Interviewer: The target is the flagellar secretion chaperone FliS, from Pseudomonadota. Its helices and loops put greasy side chains close to charged ones, so how does a small binder cover the former without leaving the latter unpartnered?

Target sequence: MYTQSRVAANAYANVGLETGVVAANPHQLIIMLYEGAELSVRMAIRHMNEGDLVKKSAAITKASTIILEGLRTALDTRQGGKLAMQLDALYDYMGKRLMLAHLKNQTEPLEEVLGLLRELHDAWKQIGVTGQSPAVPLQHPIAA

Starting minibinder: SALDEVFNKAKESLLFNMKKALRAADRLEKMFKKDESFSEAKKEFYKAYKKASKEEITEEELKKLQKLLEEFRVKIYYLILFYFD

Predicted starting complex, target first:
Amino acid sequence: MYTQSRVAANAYANVGLETGVVAANPHQLIIMLYEGAELSVRMAIRHMNEGDLVKKSAAITKASTIILEGLRTALDTRQGGKLAMQLDALYDYMGKRLMLAHLKNQTEPLEEVLGLLRELHDAWKQIGVTGQSPAVPLQHPIAA
Amino acid sequence: SALDEVFNKAKESLLFNMKKALRAADRLEKMFKKDESFSEAKKEFYKAYKKASKEEITEEELKKLQKLLEEFRVKIYYLILFYFD
């Protein structure tokens, strides 16, 4: 049931308002987006292996939406410099790999996207320990 | 002047990001069942975008719009997190 995530997001925003901090800390919501994307890609792999094309398609659509409409939309490629542009291109690449996996019914591009998501997720968690907005995700092999 | 160039770049970036958020919101509404609270928030955000794109704005208005953009992004994240549940 998605109610717990909604309650957690609302509770987080309320704490920000009460403490004078910005009402929503985008960092924690971004972490939740990464968790959702990773789960969706894992489910797509499972459904593809089971031959459940309908559930596979739904899982790929969810992962693509989280990455392209959530994570990518949060970037400031005009003011965020080279790193923001690199991350934007990486999200675009992930979306293309998800589409390829869907069209070709292949798990290899899904495994690649899952690995990239885990690296980015870990980088965001480490930066968030200091309480600052993340500026620099860890480097990944295909960005070079 | 250098200060004018920095402000103009900040405004240009803000408008670009506001438009990007609006396009994402439009795509999400086509995918999801209608959410009246989100639809109302999008309409108000669009009005702010259109006004800023057509008028000169002060530094204080720029800061207010940056805050509105961040708040609207939070609504987008919330919508996405609950779409598939």

Designer: The starting design offers polar and nonpolar groups from helix 1, and mostly hydrophobic ones from helix 3. All structures here are computed, so every effect on binding is a prediction, not a measurement. Each candidate makes one replacement in the binder and is compared with the reference, the best design so far.

Interviewer: What does Tyr78Ile do?

Designer: It is expected to hurt. Tyr78, on helix 3, rests against the target's Ala9, and with isoleucine the model cannot place the binder reliably. A shorter, branched side chain may be a poor substitute for the ring.

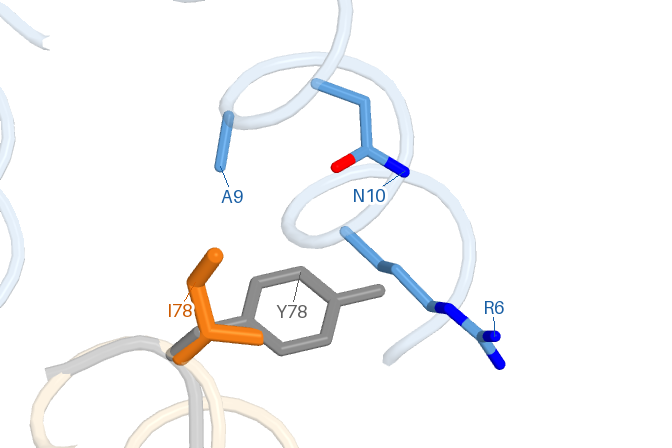
Tyr78Ile is laid onto the earlier pose near target Arg6, Ala9 and Asn10, with the old side chain gray, the new one orange and target residues blue. These views use one predicted model apiece and draw its polar contacts as dashes; the text counts only contacts that most of the models share.

Interviewer: And Glu70Trp?

Designer: Predicted affinity decreases. Glu70, also on helix 3, only grazes the target's Pro26, and tryptophan leaves the pose uncertain. Bulk or lost charge could be responsible, but so faint a contact cannot tell us.

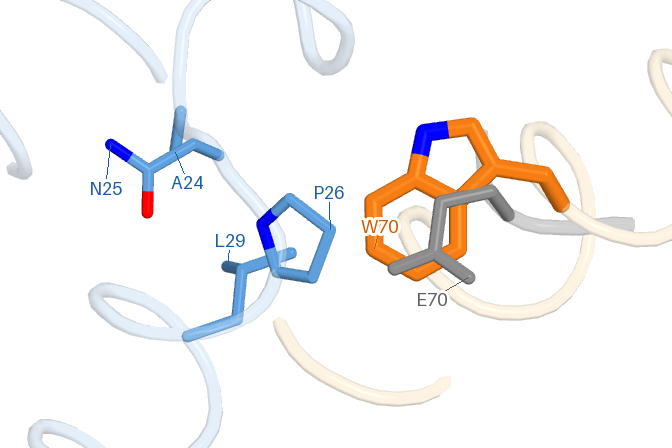
Glu70Trp is shown with target Ala24, Asn25, Pro26 and Leu29.

Interviewer: How does Lys20Met fare?

Designer: It underperforms in silico. From helix 1, Lys20 hydrogen-bonds to the target backbone at Arg72 and Leu75 and leans on Thr73. Methionine has similar length but no amino group to donate those bonds, which may be why no dependable pose emerges.

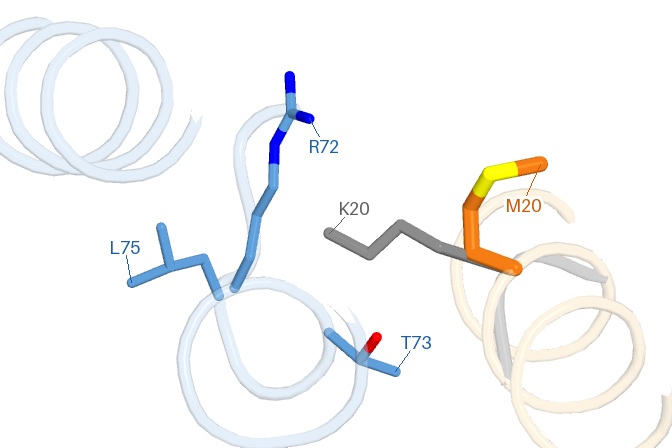
Lys20Met is laid onto the earlier pose beside target Arg72, Thr73 and Leu75.

Interviewer: What about Arg27Met?

Designer: That candidate is less likely to bind, by the model. Arg27, on helix 1, lies against the target's Glu69 and forms a salt bridge with it. Methionine cannot pair with that charge, and the binder's placement becomes doubtful.

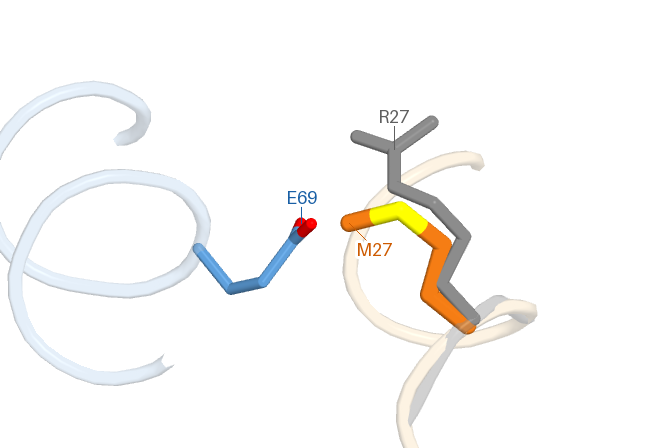
Arg27Met is shown with target Glu69.

Interviewer: What happens with Phe82Lys?

Designer: Predicted affinity increases, and this becomes the reference. Phe82, on helix 3, sits against the target's Ser5, whereas lysine finds no lasting partner. The binder shifts, and its Tyr78 now meets the target's Gly16 and Leu17. I infer that the gain comes from this new seating more than from any bond lysine makes.

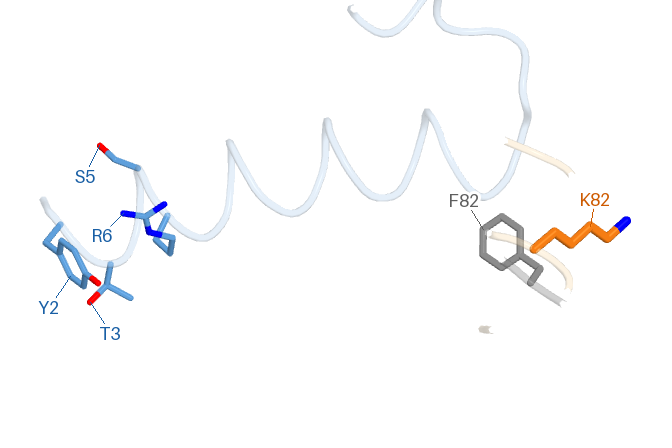
Phe82Lys is shown with target Tyr2, Thr3, Ser5 and Arg6.

Interviewer: With Lys82 carried forward, how does Arg27Leu do?

Designer: It is expected to hurt badly. The salt bridge to the target's Glu69 is no longer possible, and the model settles on no trustworthy pose. Methionine and leucine both lose ground here, suggesting that nonpolar contact cannot replace the charge.

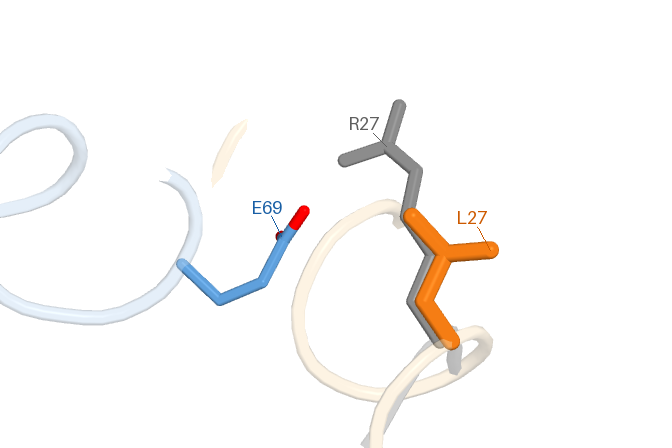
Arg27Leu is shown beside target Glu69.

Interviewer: And Lys20Val?

Designer: Predicted affinity decreases sharply. Valine cannot supply lysine's hydrogen bonds to the target backbone at Arg72 and Leu75, and the pose is unresolved. As with methionine, the missing donor is a plausible cause, and valine also sacrifices reach.

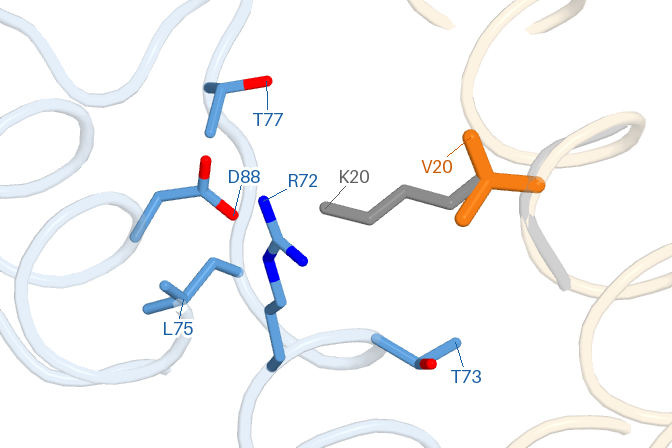
Lys20Val is laid onto the earlier pose near target Arg72, Thr73, Leu75, Thr77 and Asp88.

Interviewer: What comes of Tyr78Asp?

Designer: It underperforms in silico. In this reference, tyrosine covers the target's Gly16, Leu17 and Leu29, while aspartate merely brushes Leu29. Taken with the isoleucine result, this suggests that the patch favors a broad ring.

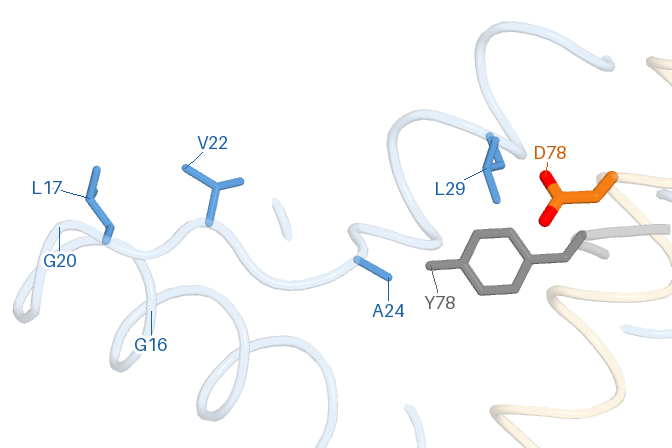
Tyr78Asp is shown with target Gly16, Leu17, Gly20, Val22, Ala24 and Leu29.

Interviewer: How about Leu28Arg?

Designer: The binder is far less likely to bind, by the model. Leu28, on helix 1, nestles against the target's Glu69, and arginine yields no reliable pose. A nearby acid evidently does not guarantee a home for a positive charge. Perhaps the position needs compact nonpolar packing, with the binder's Arg27 already serving that acid.

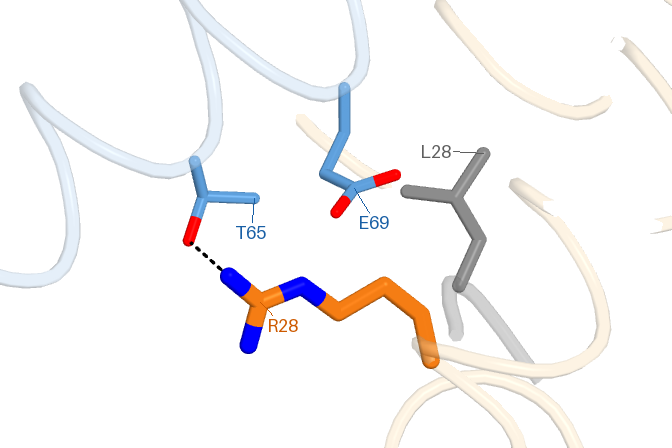
Leu28Arg is shown with target Thr65 and Glu69.

Interviewer: What does Asn17Gln do?

Designer: Predicted affinity is about unchanged, so the reference stays. Asn17, on helix 1, hydrogen-bonds to the target's Asp76, while the longer glutamine only skims Leu75 and Asp76. The binder's Val74 gains contact with target Pro26. Either that compensates or the hydrogen bond contributes little.

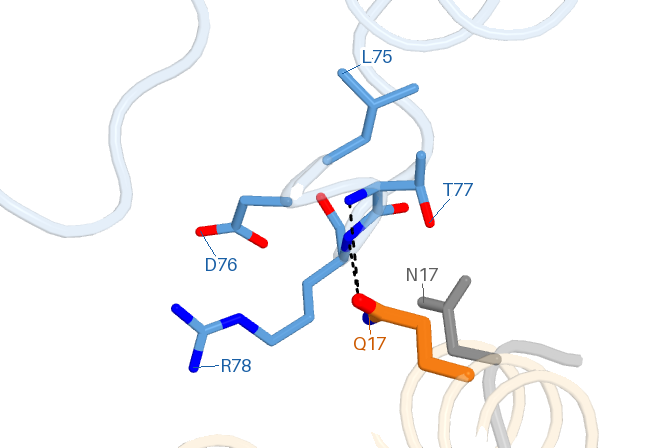
Asn17Gln is shown with target Leu75, Asp76, Thr77 and Arg78.

Interviewer: And Leu81Thr?

Designer: It underperforms by a wide margin in silico. Leu81, on helix 3, fits against the target's Met32 and Leu33, and with threonine the model loses confidence in the pose. A smaller, polar side chain probably covers these greasy residues poorly.

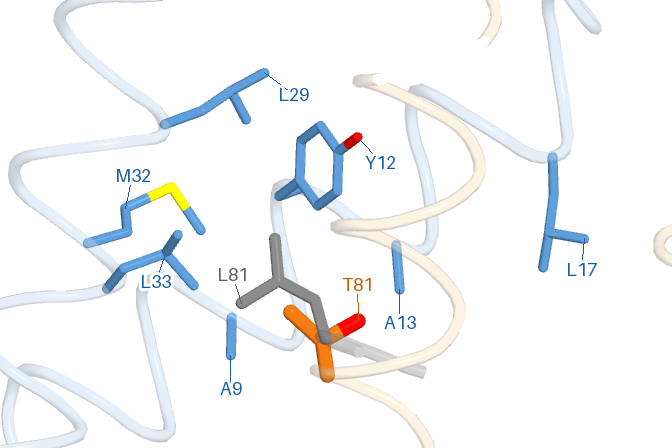
Leu81Thr is shown with target Ala9, Tyr12, Ala13, Leu17, Leu29, Met32 and Leu33.

Interviewer: What about Ala21Asn?

Designer: It is expected to help greatly, and it becomes the reference. Both side chains, on helix 1, make only glancing contact with the target's Thr73. Elsewhere, the binder's Phe84 gains a backbone hydrogen bond to target Lys62, while its Lys20 loses the bond to target Arg72. These contacts do not explain so large a gain.

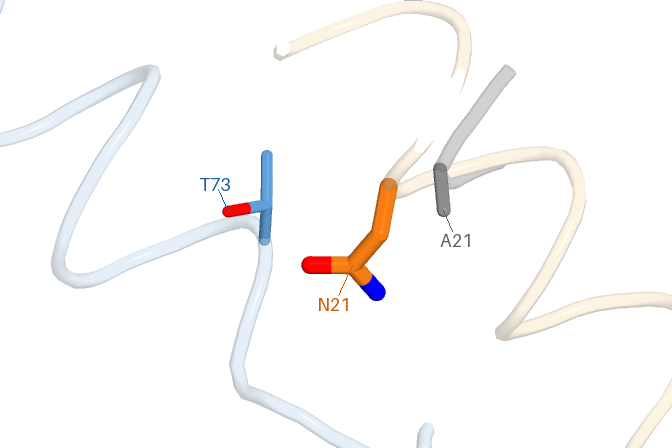
Ala21Asn is shown with target Thr73.

Interviewer: With Asn21 and Lys82 in place, how does Tyr77Ala fare?

Designer: Predicted affinity decreases steeply. Tyr77, on helix 3, spans the target's Leu29, Ile30 and Leu33, and alanine reaches only Leu29. The binder's Ser37 and Phe38, on helix 2, also let go of target Leu17. Contacts gained elsewhere, including Ile80 against target Glu69, apparently cannot make up for the missing ring.

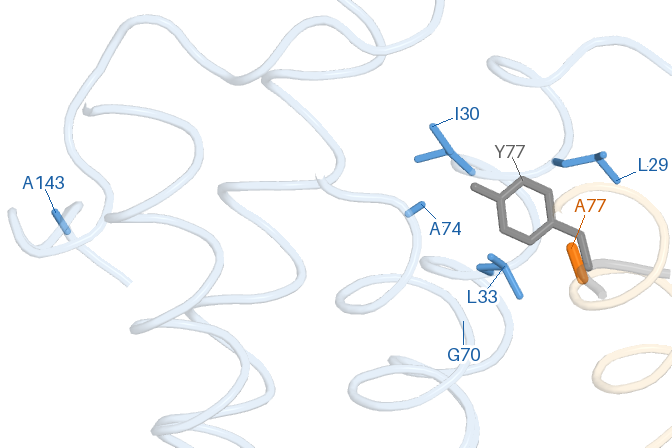
Tyr77Ala is shown with target Leu29, Ile30, Leu33, Gly70 and Ala74.

Interviewer: And Arg73Leu?

Designer: It is expected to hurt considerably. Leucine keeps this helix 3 position's contact with the target's Ala74, but the binder moves. Helix 2 loses target Leu17, and the binder's Tyr78 loses target Tyr12, although its Val74 picks up target Ala23. Arginine may help set the overall orientation, though its local contact does not reveal how.

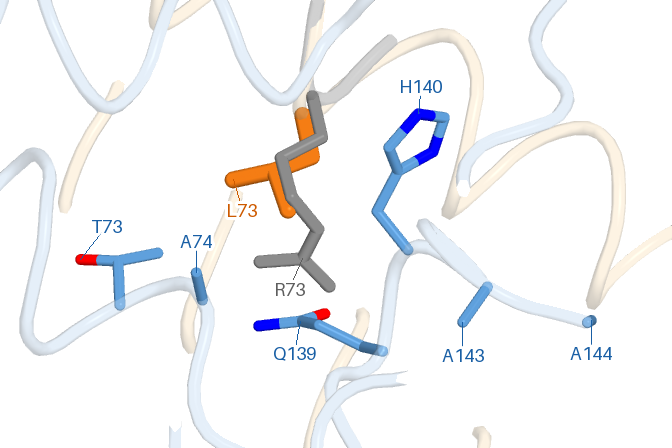
Arg73Leu is shown with target Thr73, Ala74, Gln139, His140, Ala143 and Ala144.

Interviewer: What follows from Val74Phe?

Designer: The candidate is less likely to bind, by the model. Val74, on helix 3, touches the target's Val22 and Leu29, while phenylalanine meets Pro26 and Leu29 in a shifted pose. The binder's tyrosines find new neighbors, but its holds on target Tyr12 and, through helix 2, Leu17 are lost. The ring may be too large for the reference's seating.

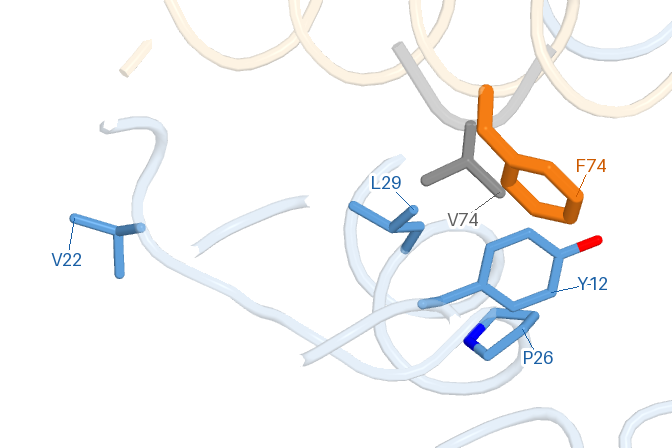
Val74Phe is shown with target Tyr12, Val22, Pro26 and Leu29.

Interviewer: How does Asp35Ser do?

Designer: It performs about equally in silico, and the reference stands. Asp35, in a binder loop, is only just in reach of the target's Leu17, and serine has no persistent contact. Some distant polar links disappear, including the salt bridge from binder Asp85 to target Arg6, while binder Phe84 gains target Ile66. The position seems peripheral.

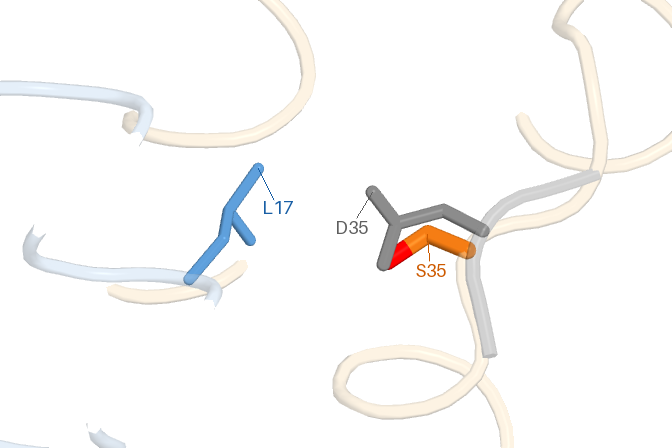
Asp35Ser is shown with target Leu17.

Interviewer: What about Lys75Phe?

Designer: Predicted affinity decreases. Lys75, on helix 3, lightly touches the target's Leu17 and Gly20. Phenylalanine settles against target Ala11, but the pose changes, separating helix 2 from target Leu17 and binder Val74 from target Val22. The new contact seems to cost more than it brings.

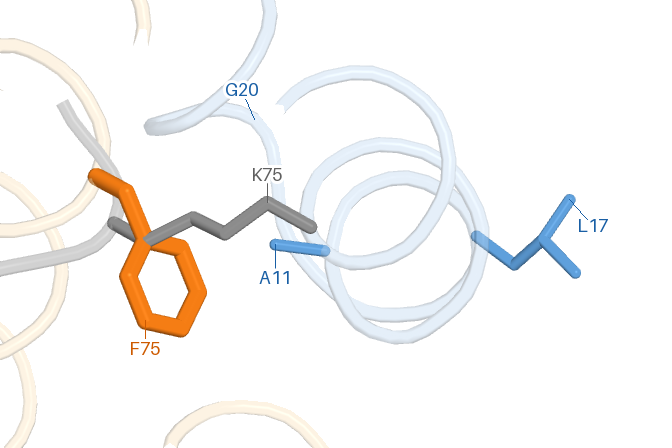
Lys75Phe is shown with target Ala11, Leu17 and Gly20.

Interviewer: And Asn17Arg?

Designer: It is expected to hurt. Arginine lies against the target's Asp76 without asparagine's hydrogen bond or a salt bridge to replace it. The binder's Glu71 and Arg73 gain contacts, while its Phe84 loses the backbone bond to target Lys62. Glutamine also gives up the Asp76 bond at no evident cost, so arginine's size or charge is the likelier cause.

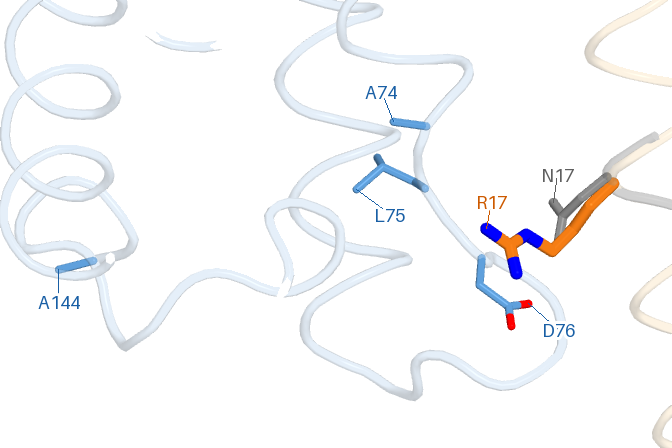
Asn17Arg is shown with target Ala74, Leu75, Asp76 and Ala144.

Interviewer: What does Tyr77Arg do?

Designer: It underperforms heavily in silico. Arginine still reaches the target's Leu29, Ile30 and Leu33, but presumably pays for bringing a charge among them. The binder's Ala24 also loses target Thr73, and its Asp85 loses target Arg6. Alongside alanine, this suggests that the position needs both size and a largely nonpolar face.

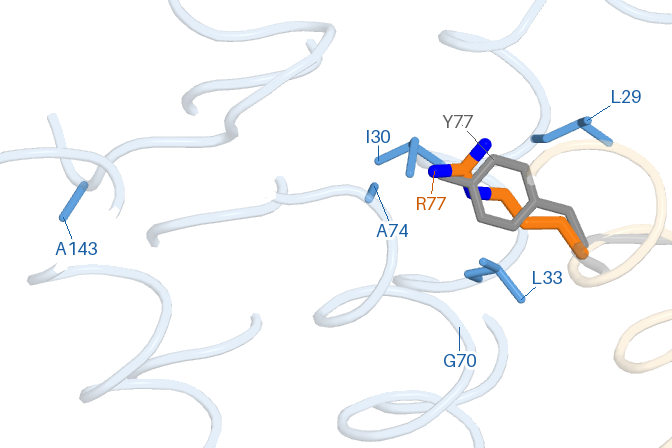
Tyr77Arg is shown with target Leu29, Ile30, Leu33, Gly70 and Ala74.

Interviewer: Which design comes out best?

Designer: The one carrying Phe82Lys and Ala21Asn. It far outperforms the start in silico, and its interface is predicted with confidence. In this model, Lys82 does find partners, lying against the target's Asn14 and Leu17.

Final sequence: SALDEVFNKAKESLLFNMKKNLRAADRLEKMFKKDESFSEAKKEFYKAYKKASKEEITEEELKKLQKLLEEFRVKIYYLILKYFD

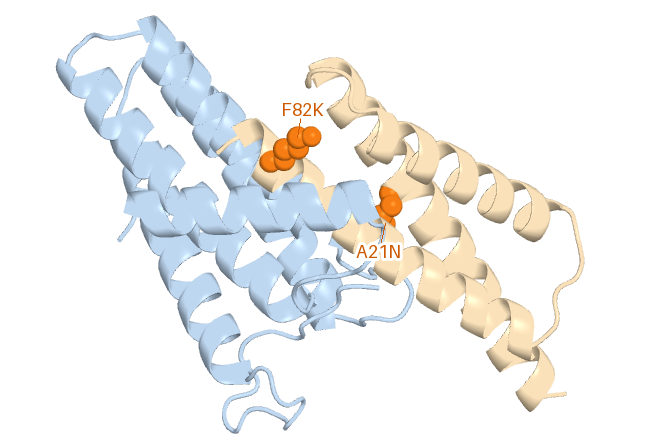
The final complex shows the target in pale blue and the binder in pale orange, with side chains that differ from the start as orange spheres.

Interviewer: So what does this target want from a binder?

Designer: The predictions favor a hydrophobic face on helix 3. That means aromatic Tyr77 over the target's Leu29, Ile30 and Leu33, and Tyr78 over its Tyr12, Ala13, Gly16, Leu17 and Leu29. Beside them, nonpolar Leu81 covers target Met32 and Leu33, and compact Val74 meets target Val22 and Leu29.

On helix 1, they favor a long hydrogen-bond donor at Lys20 for the target's Leu75 backbone, and a positive Arg27 with a nonpolar Leu28 at target Glu69. Binder position 17 accepts either amide. Asn21, Arg73 and Lys82 are also preferred, though for less clear reasons, and the weaker candidates often lose helix 2's hold on target Leu17.

The predictions argue against shrinking or charging the hydrophobic anchors, making Lys20, Arg27 or Arg73 nonpolar, putting arginine at binder positions 17 or 28, and adding bulky rings at 70, 74 or 75.